The target is a YbjN domain-containing protein from Leptospira.

Target sequence: MFSNDTSMQIDSSFNSDKPNKINLANRWNQKMRYSRSYLDTDVRLIIESDFDYSGGVSEEAIREFLQKFQILNSQFTTSLILAE

Starting antibody Fv, with heavy (H:) and light (L:) chains each numbered sequentially: VH: QVQLTESGPGLVAPSQSLSITCTVSGFSLTERNIHWVRQPPGKGLEWLVVITYKGEKHYNSALKSRLSISKDNSKSQVFLKMNSLQTDDTAMYYCARGTNMDYWGQGTTLTVSS VL: DIELTQSPATLSVTPGDSVSLSCRASQSILKELHWYQQKSHESPRLLIKYTNQLESGIPSRFSGSGSGTDFTLSINSVETEDFGMYFCQQQLQLPLTFGGGTKLEIK

Predicted starting complex, target first:
């Protein structure tokens, strides 16, 4: 998780040798909002999300963002596990 | 033609172990995932486990302590074992293929009764 | 675990009627929902994947819609071979889960 004065970013990386990684990332981006997937320079699958709090937010809003990303991470993991 | 066929013992006593086999044809186990799903008589479907084409295993956490899955790619067979059987494990057991479970076997009935 | 609630439990219709079957998820599953048909003494058959993608070989009278938590399977002009059980299934996260089913029966 990375943060600055007005926003934070959280990500997860996945090592996979599945041949369809680019298609999996692209399909994720087509169906999912509020996150993005891509291959990094080490050819790892990344899922990441940003939270903009430039207008001021509660600690609860930050907890909800982190909880939602945990769910997204689980869902991405499921997609990766089941992909053929 | 894609085909899956389950075979098992039929009747088993409580506390014993179940071993059932899914034999596939028309595709390779190195290309497709295999799921196990069960259905108690007159009830709905419960997902048990998947073994992926690469051999990764992912179990329903409610049953993980009692389940074991393996496969032999060269024999086109997937094996499911369940320990410590109880009467409520009585069900039809299906194997199903693929990401979306697009092909199912005919199922094999397990009855757990003393 | 994501629960799927199907309603009604039983739907009695005459051939030729159009019907809708409901599946409701306990949390958003986006569009990651599949529909299966199971006739008496048969295995489940995949009808629709990802909410609205009709599986090959399935008649066009079947269609699916919805997103998030509310999903519908529609059958336009029910035929006699359509009677049986219908299950929804979510594929968003493990464990994969199924709804309790809707029985479509002749009136």
């Amino acid at each position: 998780m990375f943060s600055n004065d007005t926003s934070m970013q959280i990500d997860s990386s996945f090592n996979s040798d599945k041949p369809n990684k680019i298609n999996l990332a692209n399909r994720w981006n087509q169906k999912m909002r509020y996150s993005r997937s891509y291959l990094d320079t080490d050819v790892r699958l990344i899922i990441e999300s940003d939270f903009d709090y430039s207008g001021g937010v509660s600690e609860e809003a930050i907890r909800e963002f982190l909880q939602k990303f945990q769910i997204l991470n689980s869902q991405f993991t499921t997609s990766l596990i089941l992909a053929e | 033609q894609v085909q899956l066929t389950e075979s098992g013992p039929g009747l088993v006593a409580p506390s014993q172990s179940l071993s059932i086999t899914c034999t596939v044809s028309g595709f390779s186990l190195t290309e497709r995932n295999i799921h196990w799903v069960r259905q108690p008589p007159g009830k709905g479907l419960e997902w048990l486990v998947v073994i992926t084409y690469k051999g990764e295993k992912h179990y329903n956490s409610a049953l993980k302590s009692r389940l074991s899955i393996s496969k032999d790619n060269s024999k086109s067979q997937v094996f499911l074992k369940m320990n410590s059987l109880q009467t409520d494990d009585t069900a039809m057991y299906y194997c199903a293929r693929g990401t979306n479970m697009d092909y199912w076997g005919q199922g094999t009935t397990l009855t757990v009764s003393s | 675990d994501i629960e799927l609630t199907q309603s009604p439990a039983t739907l009695s219709v005459t051939p030729g009627d159009s019907v809708s079957l409901s599946c409701r998820a306990s949390q958003s599953i986006l569009k990651e929902l599949h529909w299966y048909q199971q006739k008496s003494h048969e295995s489940p058959r995949l009808l629709i994947k990802y909410t609205n993608q009709l599986e090959s070989g399935i008649p066009s009278r079947f269609s699916g819609s919805g997103s998030g938590t509310d999903f519908t399977l529609s059958i336009n002009s029910v035929e006699t071979e359509d009677f049986g059980m219908y299950f929804c299934q979510q594929q968003l996260q493990l464990p994969l889960t199924f709804g309790g089913g809707t029985k479509l029966e002749i009136k």

All structures and effects on binding described here are computational predictions, not measurements.

## Design 1

L:Glu55→Met + L:Gln91→Glu changed a residue with no steady target contact and one that packed on the target's Leu82 (target residues carry no prefix). Predicted affinity was about the same, and the starting design was kept. L:Met55 made no lasting contact either, and L:Glu91 still lay against Leu82, which may explain the tolerance.

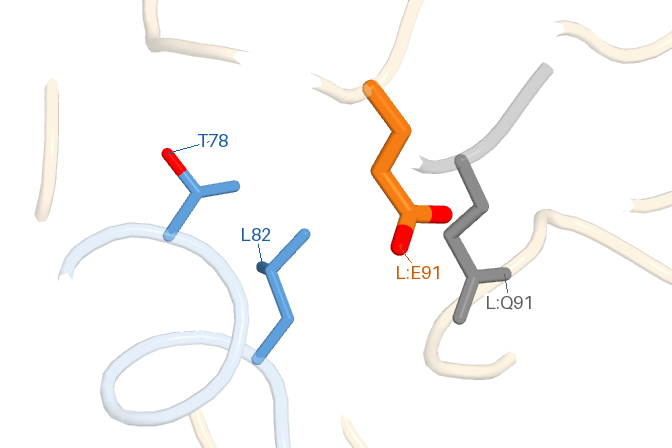
L:Gln91→Glu near Thr78 and Leu82, with the old side chain gray, the new one orange and target residues blue. Dashes in these pictures mark polar contacts in a single prediction; only those that persist from model to model count as bonds in the text.

## Design 2

H:Asn33→Lys + H:Thr99→Val replaced two residues that each hydrogen-bonded to the Leu82 backbone and to Glu84. The modelled interaction got far weaker, and the antibody could not be placed reliably. Valine lacks threonine's hydroxyl, and lysine is longer than asparagine and charged, so disturbing both neighbours together may have undone the hold on the target's tail.

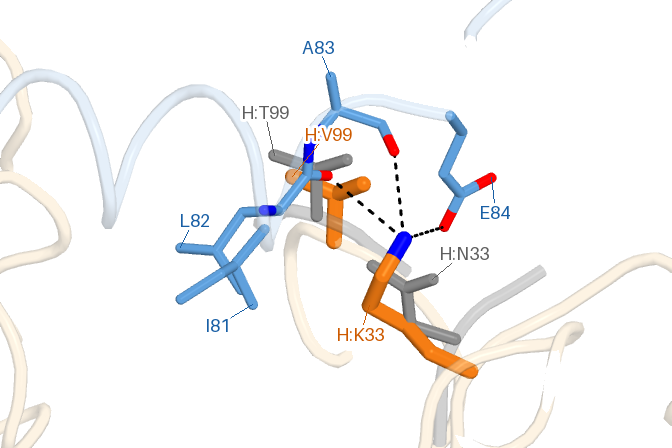
H:Asn33→Lys + H:Thr99→Val with Ile81, Leu82, Ala83 and Glu84.

## Design 3

In H:Glu31→Arg + L:Glu32→Thr, the first residue had only grazed Glu84, while the second had formed a salt bridge with the target's Lys31. Predicted affinity was higher, and this became the best design so far.

L:Thr32 packed on Gln75, L:Leu30 reached Ile71, and L:Leu92 gained Ile71 and Ser74. Closer packing along this helix may have outweighed the loss of salt bridges to Lys31 and, from H:Lys54, to Asp17. H:Arg31 remained peripheral, though its positive charge could suit the acidic Glu84.

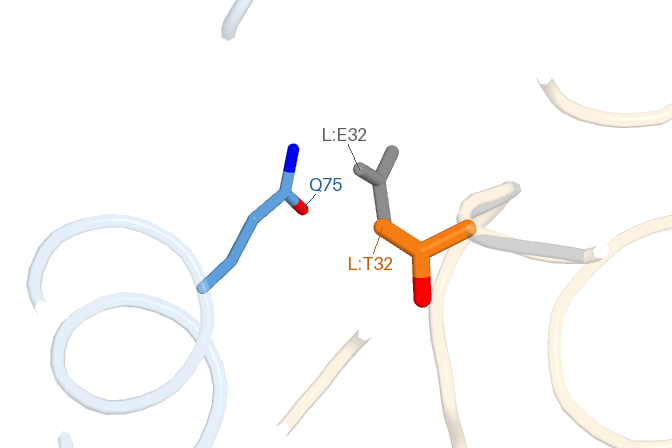
L:Glu32→Thr beside Gln75, with the old binder laid onto the new pose.

## Design 4

H:Arg31→Glu + L:Leu30→Val restored the original glutamate near Glu84 and shortened a leucine that rested on Ile71 and Gln75. The pair was expected to reduce affinity and was dropped. L:Val30 only skimmed Met32, Ile71 and Gln75, suggesting it was too short to pack well. Returning a negative charge to the vicinity of Glu84 may also have cost something.

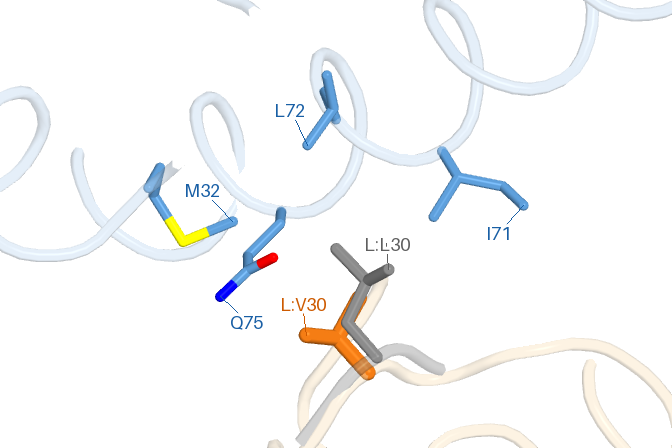
L:Leu30→Val with Met32, Ile71, Leu72 and Gln75.

## Design 5

H:Asn33→Met + H:Lys54→Arg altered the asparagine bonded to Leu82 and Glu84 and a lysine lying against Asp17 and Lys18. The modelled interaction held steady, so neither change was kept. H:Met33 traded the Leu82 hydrogen bond for packing and retained its backbone bond to Glu84. H:Arg54 added a salt bridge to Asp17, while H:Val50 lost Leu82. These gains and losses may have cancelled.

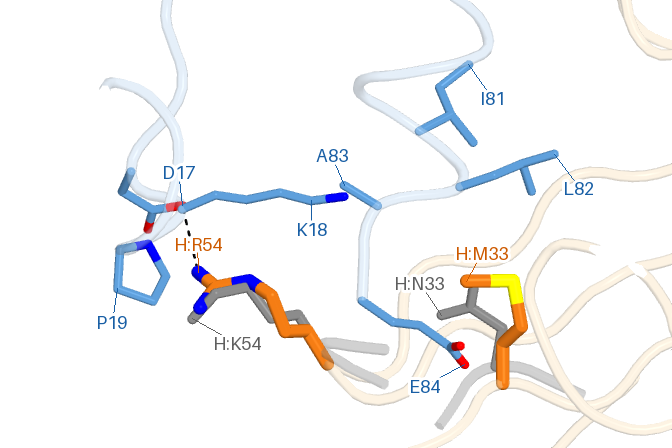
H:Asn33→Met + H:Lys54→Arg with Asp17, Lys18, Leu82 and Glu84.

## Design 6

H:Asn33→Tyr + L:Thr32→Gly put a ring in place of the same asparagine and removed the side chain packed on Gln75. Predicted affinity was lower. H:Tyr33 hydrogen-bonded to Lys18 and the backbones of Ile81 and Ala83, but L:Gly32 hardly reached Gln75, and L:Leu92 lost Ile71 and Ser74. The new bonds apparently did not make up for looser packing on the helix.

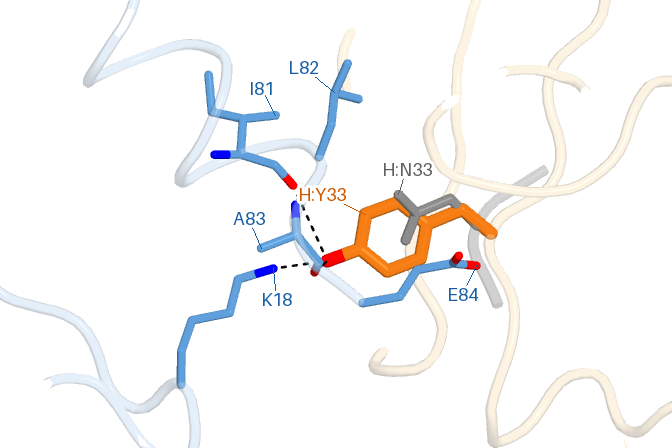
H:Asn33→Tyr with Lys18, Ile81, Leu82, Ala83 and Glu84.

## Design 7

H:Thr52→Val + L:Thr32→Glu changed one threonine that brushed Ile81 and another that sat against Gln75. This weakened the modelled interaction. H:Val52 stayed marginal, while L:Glu32 packed on Gln75 and hydrogen-bonded to it without recovering the original Lys31 salt bridge. The contacts do not explain the decline, although it fits a preference for threonine over glutamate at L:32.

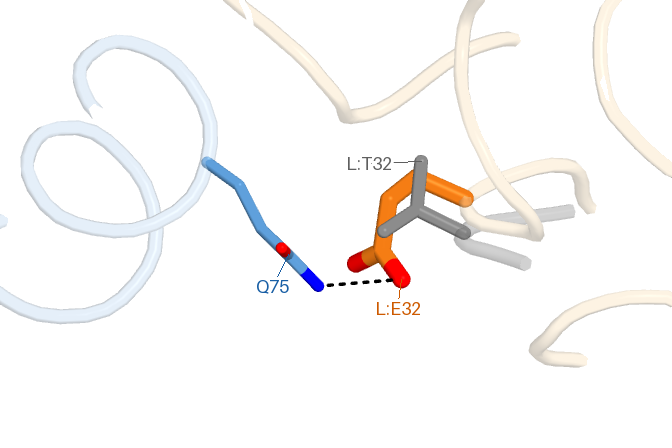
L:Thr32→Glu beside Gln75.

## Design 8

H:Gly98→Ser + L:Gln27→Val involved two residues at the fringes of Glu84 and Ile71, respectively. No clear effect on affinity was predicted, and the best design so far stood. H:Ser98 remained marginal and L:Val27 had no steady contact. The neighbouring H:Thr99 lost its hydrogen bonds to Glu84, suggesting that those bonds were not essential.

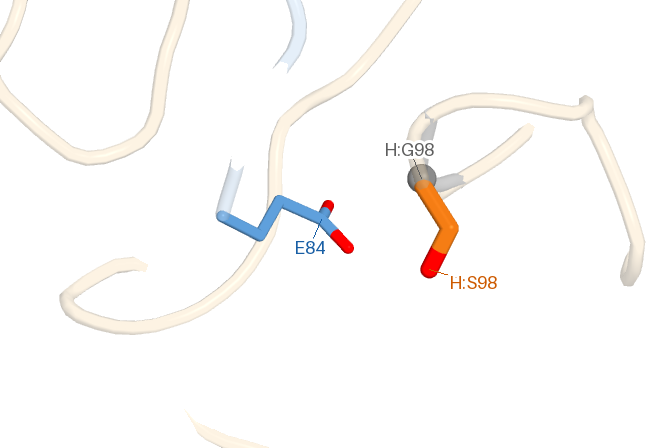
H:Gly98→Ser beside Glu84.

## Design 9

H:Tyr53→Phe + L:Ser28→Asp removed the hydroxyl from a ring packed on Glu84 and added charge to a residue just within reach of Ile71. Predicted affinity stayed level, and neither change was adopted. H:Phe53 packed on both Lys18 and Glu84, and L:Asp28 met Ile71. A charged side chain probably gains little from touching a hydrophobic one.

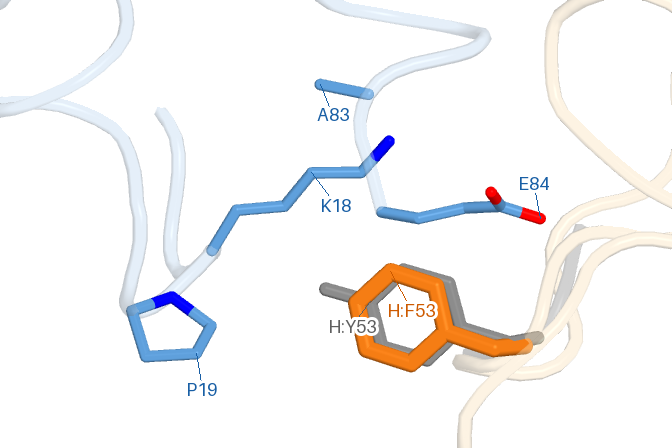
H:Tyr53→Phe with Lys18, Pro19, Ala83 and Glu84.

## Design 10

H:Asn33→Tyr + L:Gln91→Phe introduced aromatic rings at two positions that contacted Leu82, one through a hydrogen bond and the other through packing. Affinity was expected to fall sharply, and no reliable binding arrangement emerged. H:Tyr33 had been accommodated in design 6, so the likelier problem was L:Phe91, or the crowding of two rings around one leucine.

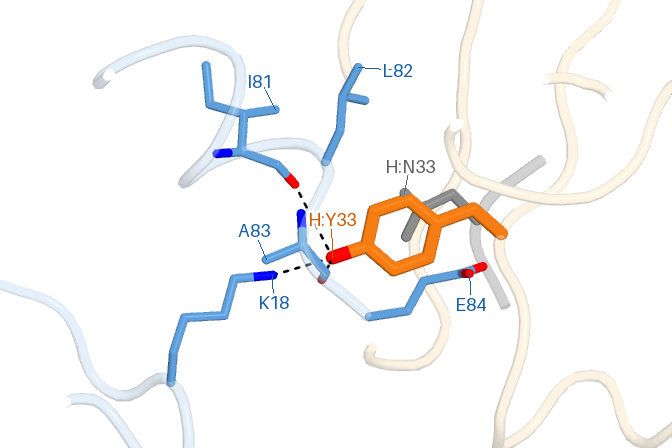
H:Asn33→Tyr with Lys18, Ile81, Leu82, Ala83 and Glu84.

## Design 11

With H:Arg32→Lys + L:Leu94→Tyr, the changes fell on the salt bridge to Glu84 and on a leucine packed against Ile81. The modelled interaction was much weaker, leaving the antibody's position uncertain. Lysine keeps the charge but lacks arginine's broad hydrogen-bonding head, and tyrosine may be too bulky beside Ile81. Either could have been responsible.

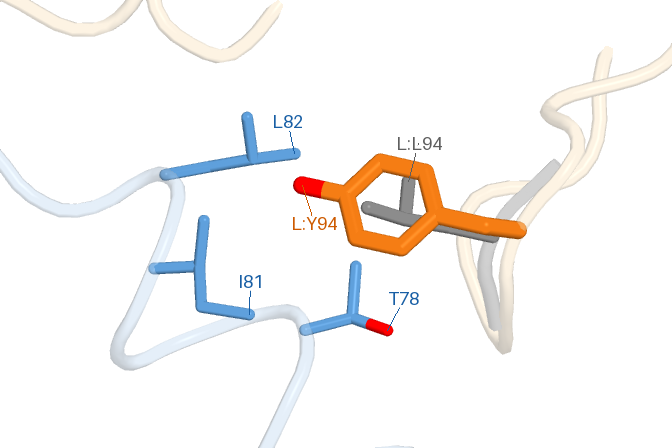
L:Leu94→Tyr with Thr78, Ile81 and Leu82.

## Design 12

H:Tyr53→Phe + H:His58→Arg changed the rings resting on Glu84 and Ile81, respectively. Predicted affinity was essentially unchanged, so the pair was set aside. H:Phe53 again touched Lys18 and Glu84, and H:Arg58 kept the Ile81 contact. Arginine's long carbon chain may supply packing similar to that of histidine's ring.

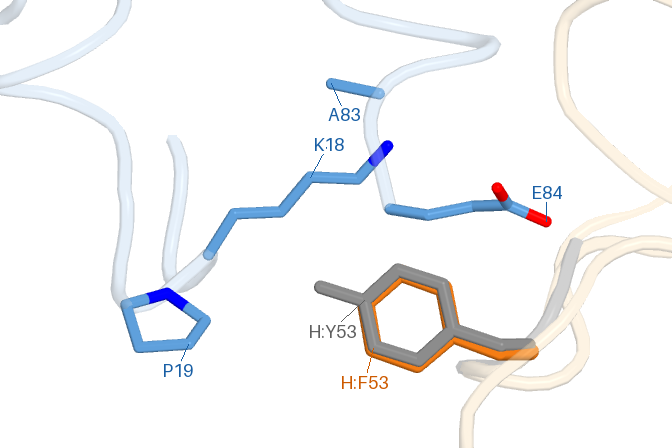
H:Tyr53→Phe with Lys18, Pro19, Ala83 and Glu84.

## Design 13

H:Tyr53→Phe + L:Leu30→Ile combined the same change beside Glu84 with a reshaping of the leucine on Ile71 and Gln75. The modelled interaction was neither stronger nor weaker, and nothing was carried forward. H:Phe53 kept Glu84, and L:Ile30 packed on Met32 and Ile71. Unlike the valine of design 4, isoleucine preserves leucine's size, which probably let it maintain the packing.

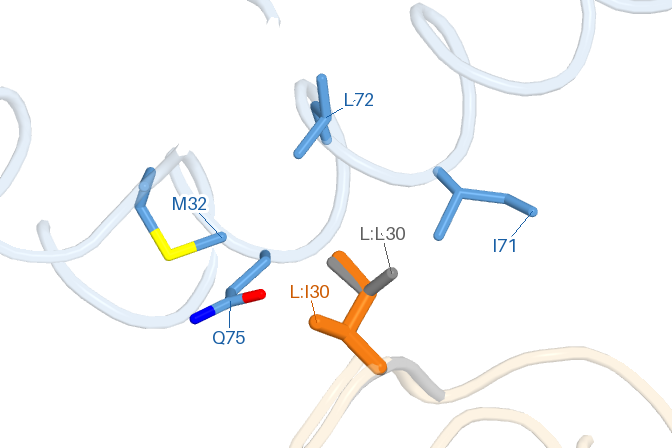
L:Leu30→Ile with Met32, Ile71, Leu72 and Gln75.

## Design 14

H:Thr52→Ser + L:Leu92→Ala trimmed a residue at the edge of Ile81 and a leucine spanning Ile71, Ser74 and Gln75. These changes were expected to reduce affinity. H:Ser52 had no steady contact. L:Ala92 kept Gln75 and a backbone hydrogen bond to Thr78 but lost Ile71 and Ser74, while L:Leu30 slipped off Ile71 and L:Thr32 off Gln75. Despite new packing elsewhere, uncovering this part of the helix was the likely cost.

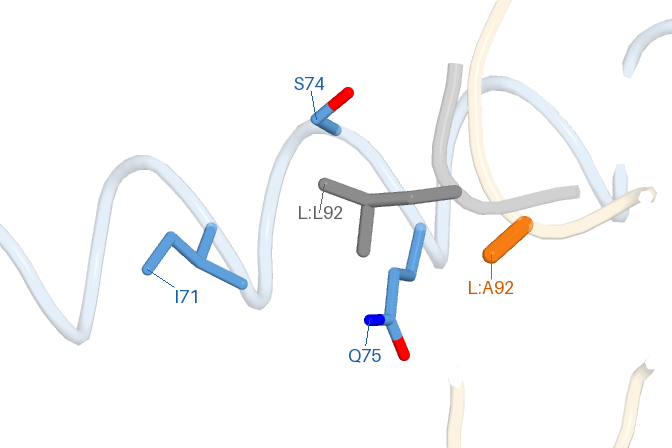
L:Leu92→Ala with Ile71, Ser74 and Gln75.

## Design 15

H:Gly98→Glu + L:Leu92→Lys placed charges at the glycine bordering Glu84 and at the leucine covering Ile71, Ser74 and Gln75. Predicted affinity was far lower, and the complex could not be modelled with confidence. The glutamate may have crowded or repelled Glu84, and the lysine would have brought a charge to an uncharged, partly hydrophobic patch.

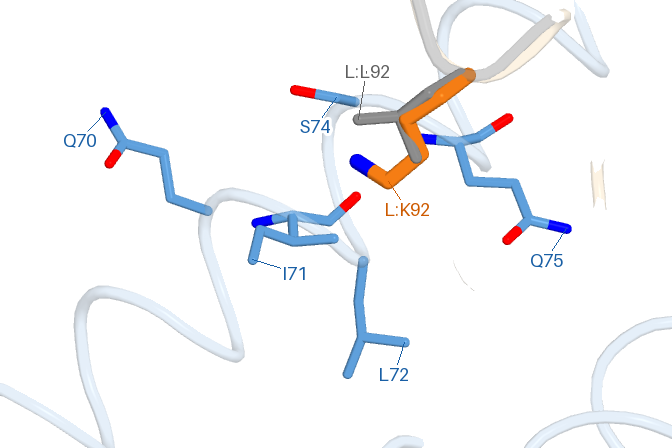
L:Leu92→Lys with Gln70, Ile71, Leu72, Ser74 and Gln75, the variant laid onto the earlier design's pose.

## Design 16

H:Lys54→Asp + H:Thr99→Met reversed the charge lying against Asp17 and Lys18 and replaced the threonine hydrogen-bonded to Leu82 and Glu84. The modelled interaction got stronger, making this the best design so far.

H:Asp54 formed a salt bridge with Lys18, and so did the unchanged H:Glu56. H:Met99 gave up threonine's side-chain hydrogen bonds, kept the backbone bond to Glu84, and packed across Ser79, Leu82 and Ala83. Better charge pairing and broader packing are both plausible reasons, and their shares cannot be separated.

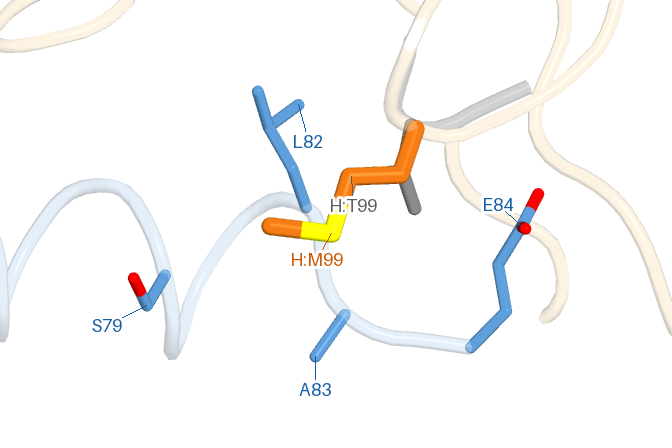
H:Thr99→Met with Ser79, Leu82, Ala83 and Glu84.

## Design 17

H:Arg32→His + L:Leu96→Val shortened both the salt-bridge partner of Glu84 and a leucine packed on Leu82. A large drop in affinity was predicted. H:His32 still hydrogen-bonded to Glu84 and packed on it, but formed no salt bridge, and L:Val96 no longer held Leu82. Both salt bridges to Lys18 also disappeared, suggesting that a looser grip on the tail had unsettled the wider interface.

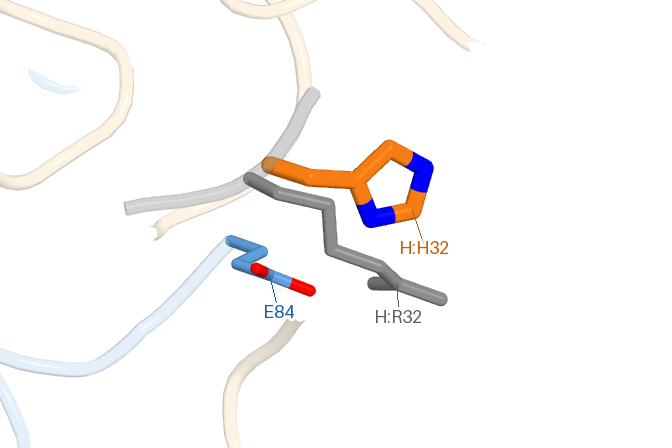
H:Arg32→His beside Glu84.

## Design 18

H:Met99→Leu + L:Leu92→Tyr changed the methionine on Ser79, Leu82 and Ala83 and the leucine on Ile71, Ser74 and Gln75. Predicted affinity was lower, and the pair was discarded. L:Tyr92 kept the leucine's contacts and added a hydrogen bond to the Ile71 backbone, whereas H:Leu99 lost Ser79 and Ala83. The branched leucine's shorter reach is the more visible explanation, though a cost from the tyrosine cannot be excluded.

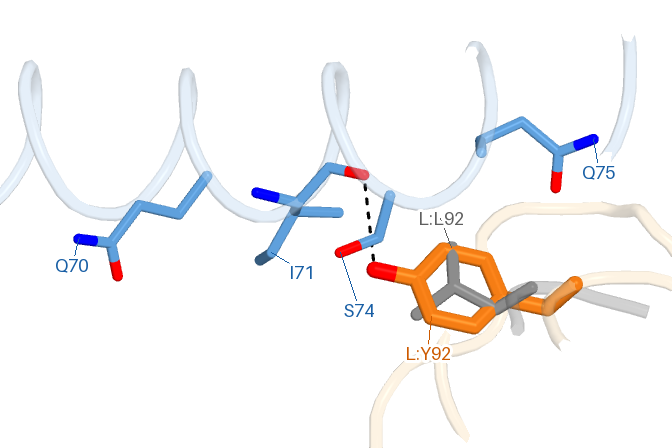
L:Leu92→Tyr with Gln70, Ile71, Ser74 and Gln75.

## The best design overall

Design 16 was the best, carrying H:Glu31→Arg + H:Lys54→Asp + H:Thr99→Met + L:Glu32→Thr. Its predicted affinity was far higher than that of the starting antibody, and its interface was modelled with confidence.

Final sequence: VH: QVQLTESGPGLVAPSQSLSITCTVSGFSLTRRNIHWVRQPPGKGLEWLVVITYDGEKHYNSALKSRLSISKDNSKSQVFLKMNSLQTDDTAMYYCARGMNMDYWGQGTTLTVSS VL: DIELTQSPATLSVTPGDSVSLSCRASQSILKTLHWYQQKSHESPRLLIKYTNQLESGIPSRFSGSGSGTDFTLSINSVETEDFGMYFCQQQLQLPLTFGGGTKLEIK

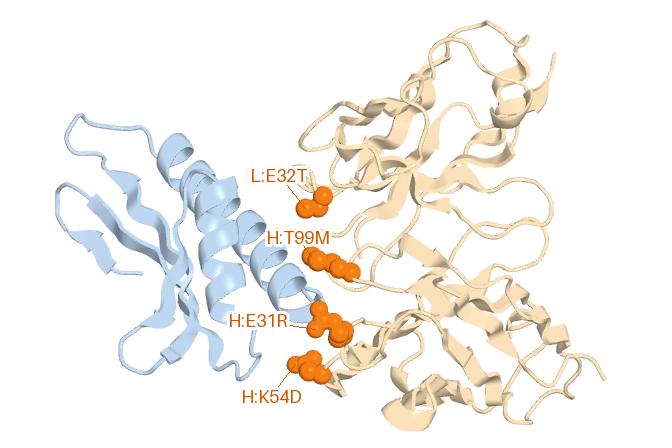
The whole final complex, with the target pale blue, the binder pale orange and side chains that differ from the start as orange spheres.

## What the predictions favor

The predictions favored a binder that covers the helical stretch from Ile71 to Leu82 and holds the charged Glu84 and Lys18. Because changes came in pairs, the preferences at single positions are inferences.

Along the helix, they favored leucine-sized hydrophobic side chains: L:Leu30 (or isoleucine) and L:Leu92 over Ile71, L:Leu94 on Ile81, and L:Leu96 on Leu82. The small, neutral L:Thr32 suited Gln75, and the long, flexible H:Met99 spanned Ser79, Leu82 and Ala83.

Glu84 was best served by a salt bridge from H:Arg32, supported by backbone hydrogen bonds from H:33 and H:99. H:33 accepted asparagine or methionine, and H:53 accepted tyrosine or phenylalanine. Lys18 was best met by the acidic H:Asp54 and H:Glu56.

The predictions argued against shortening the leucines, putting a charge at L:92 or H:98, crowding Ile81 and Leu82 with new aromatic rings, and replacing H:Arg32. Extra hydrogen bonds did not reliably raise predicted affinity, especially when packing was lost elsewhere.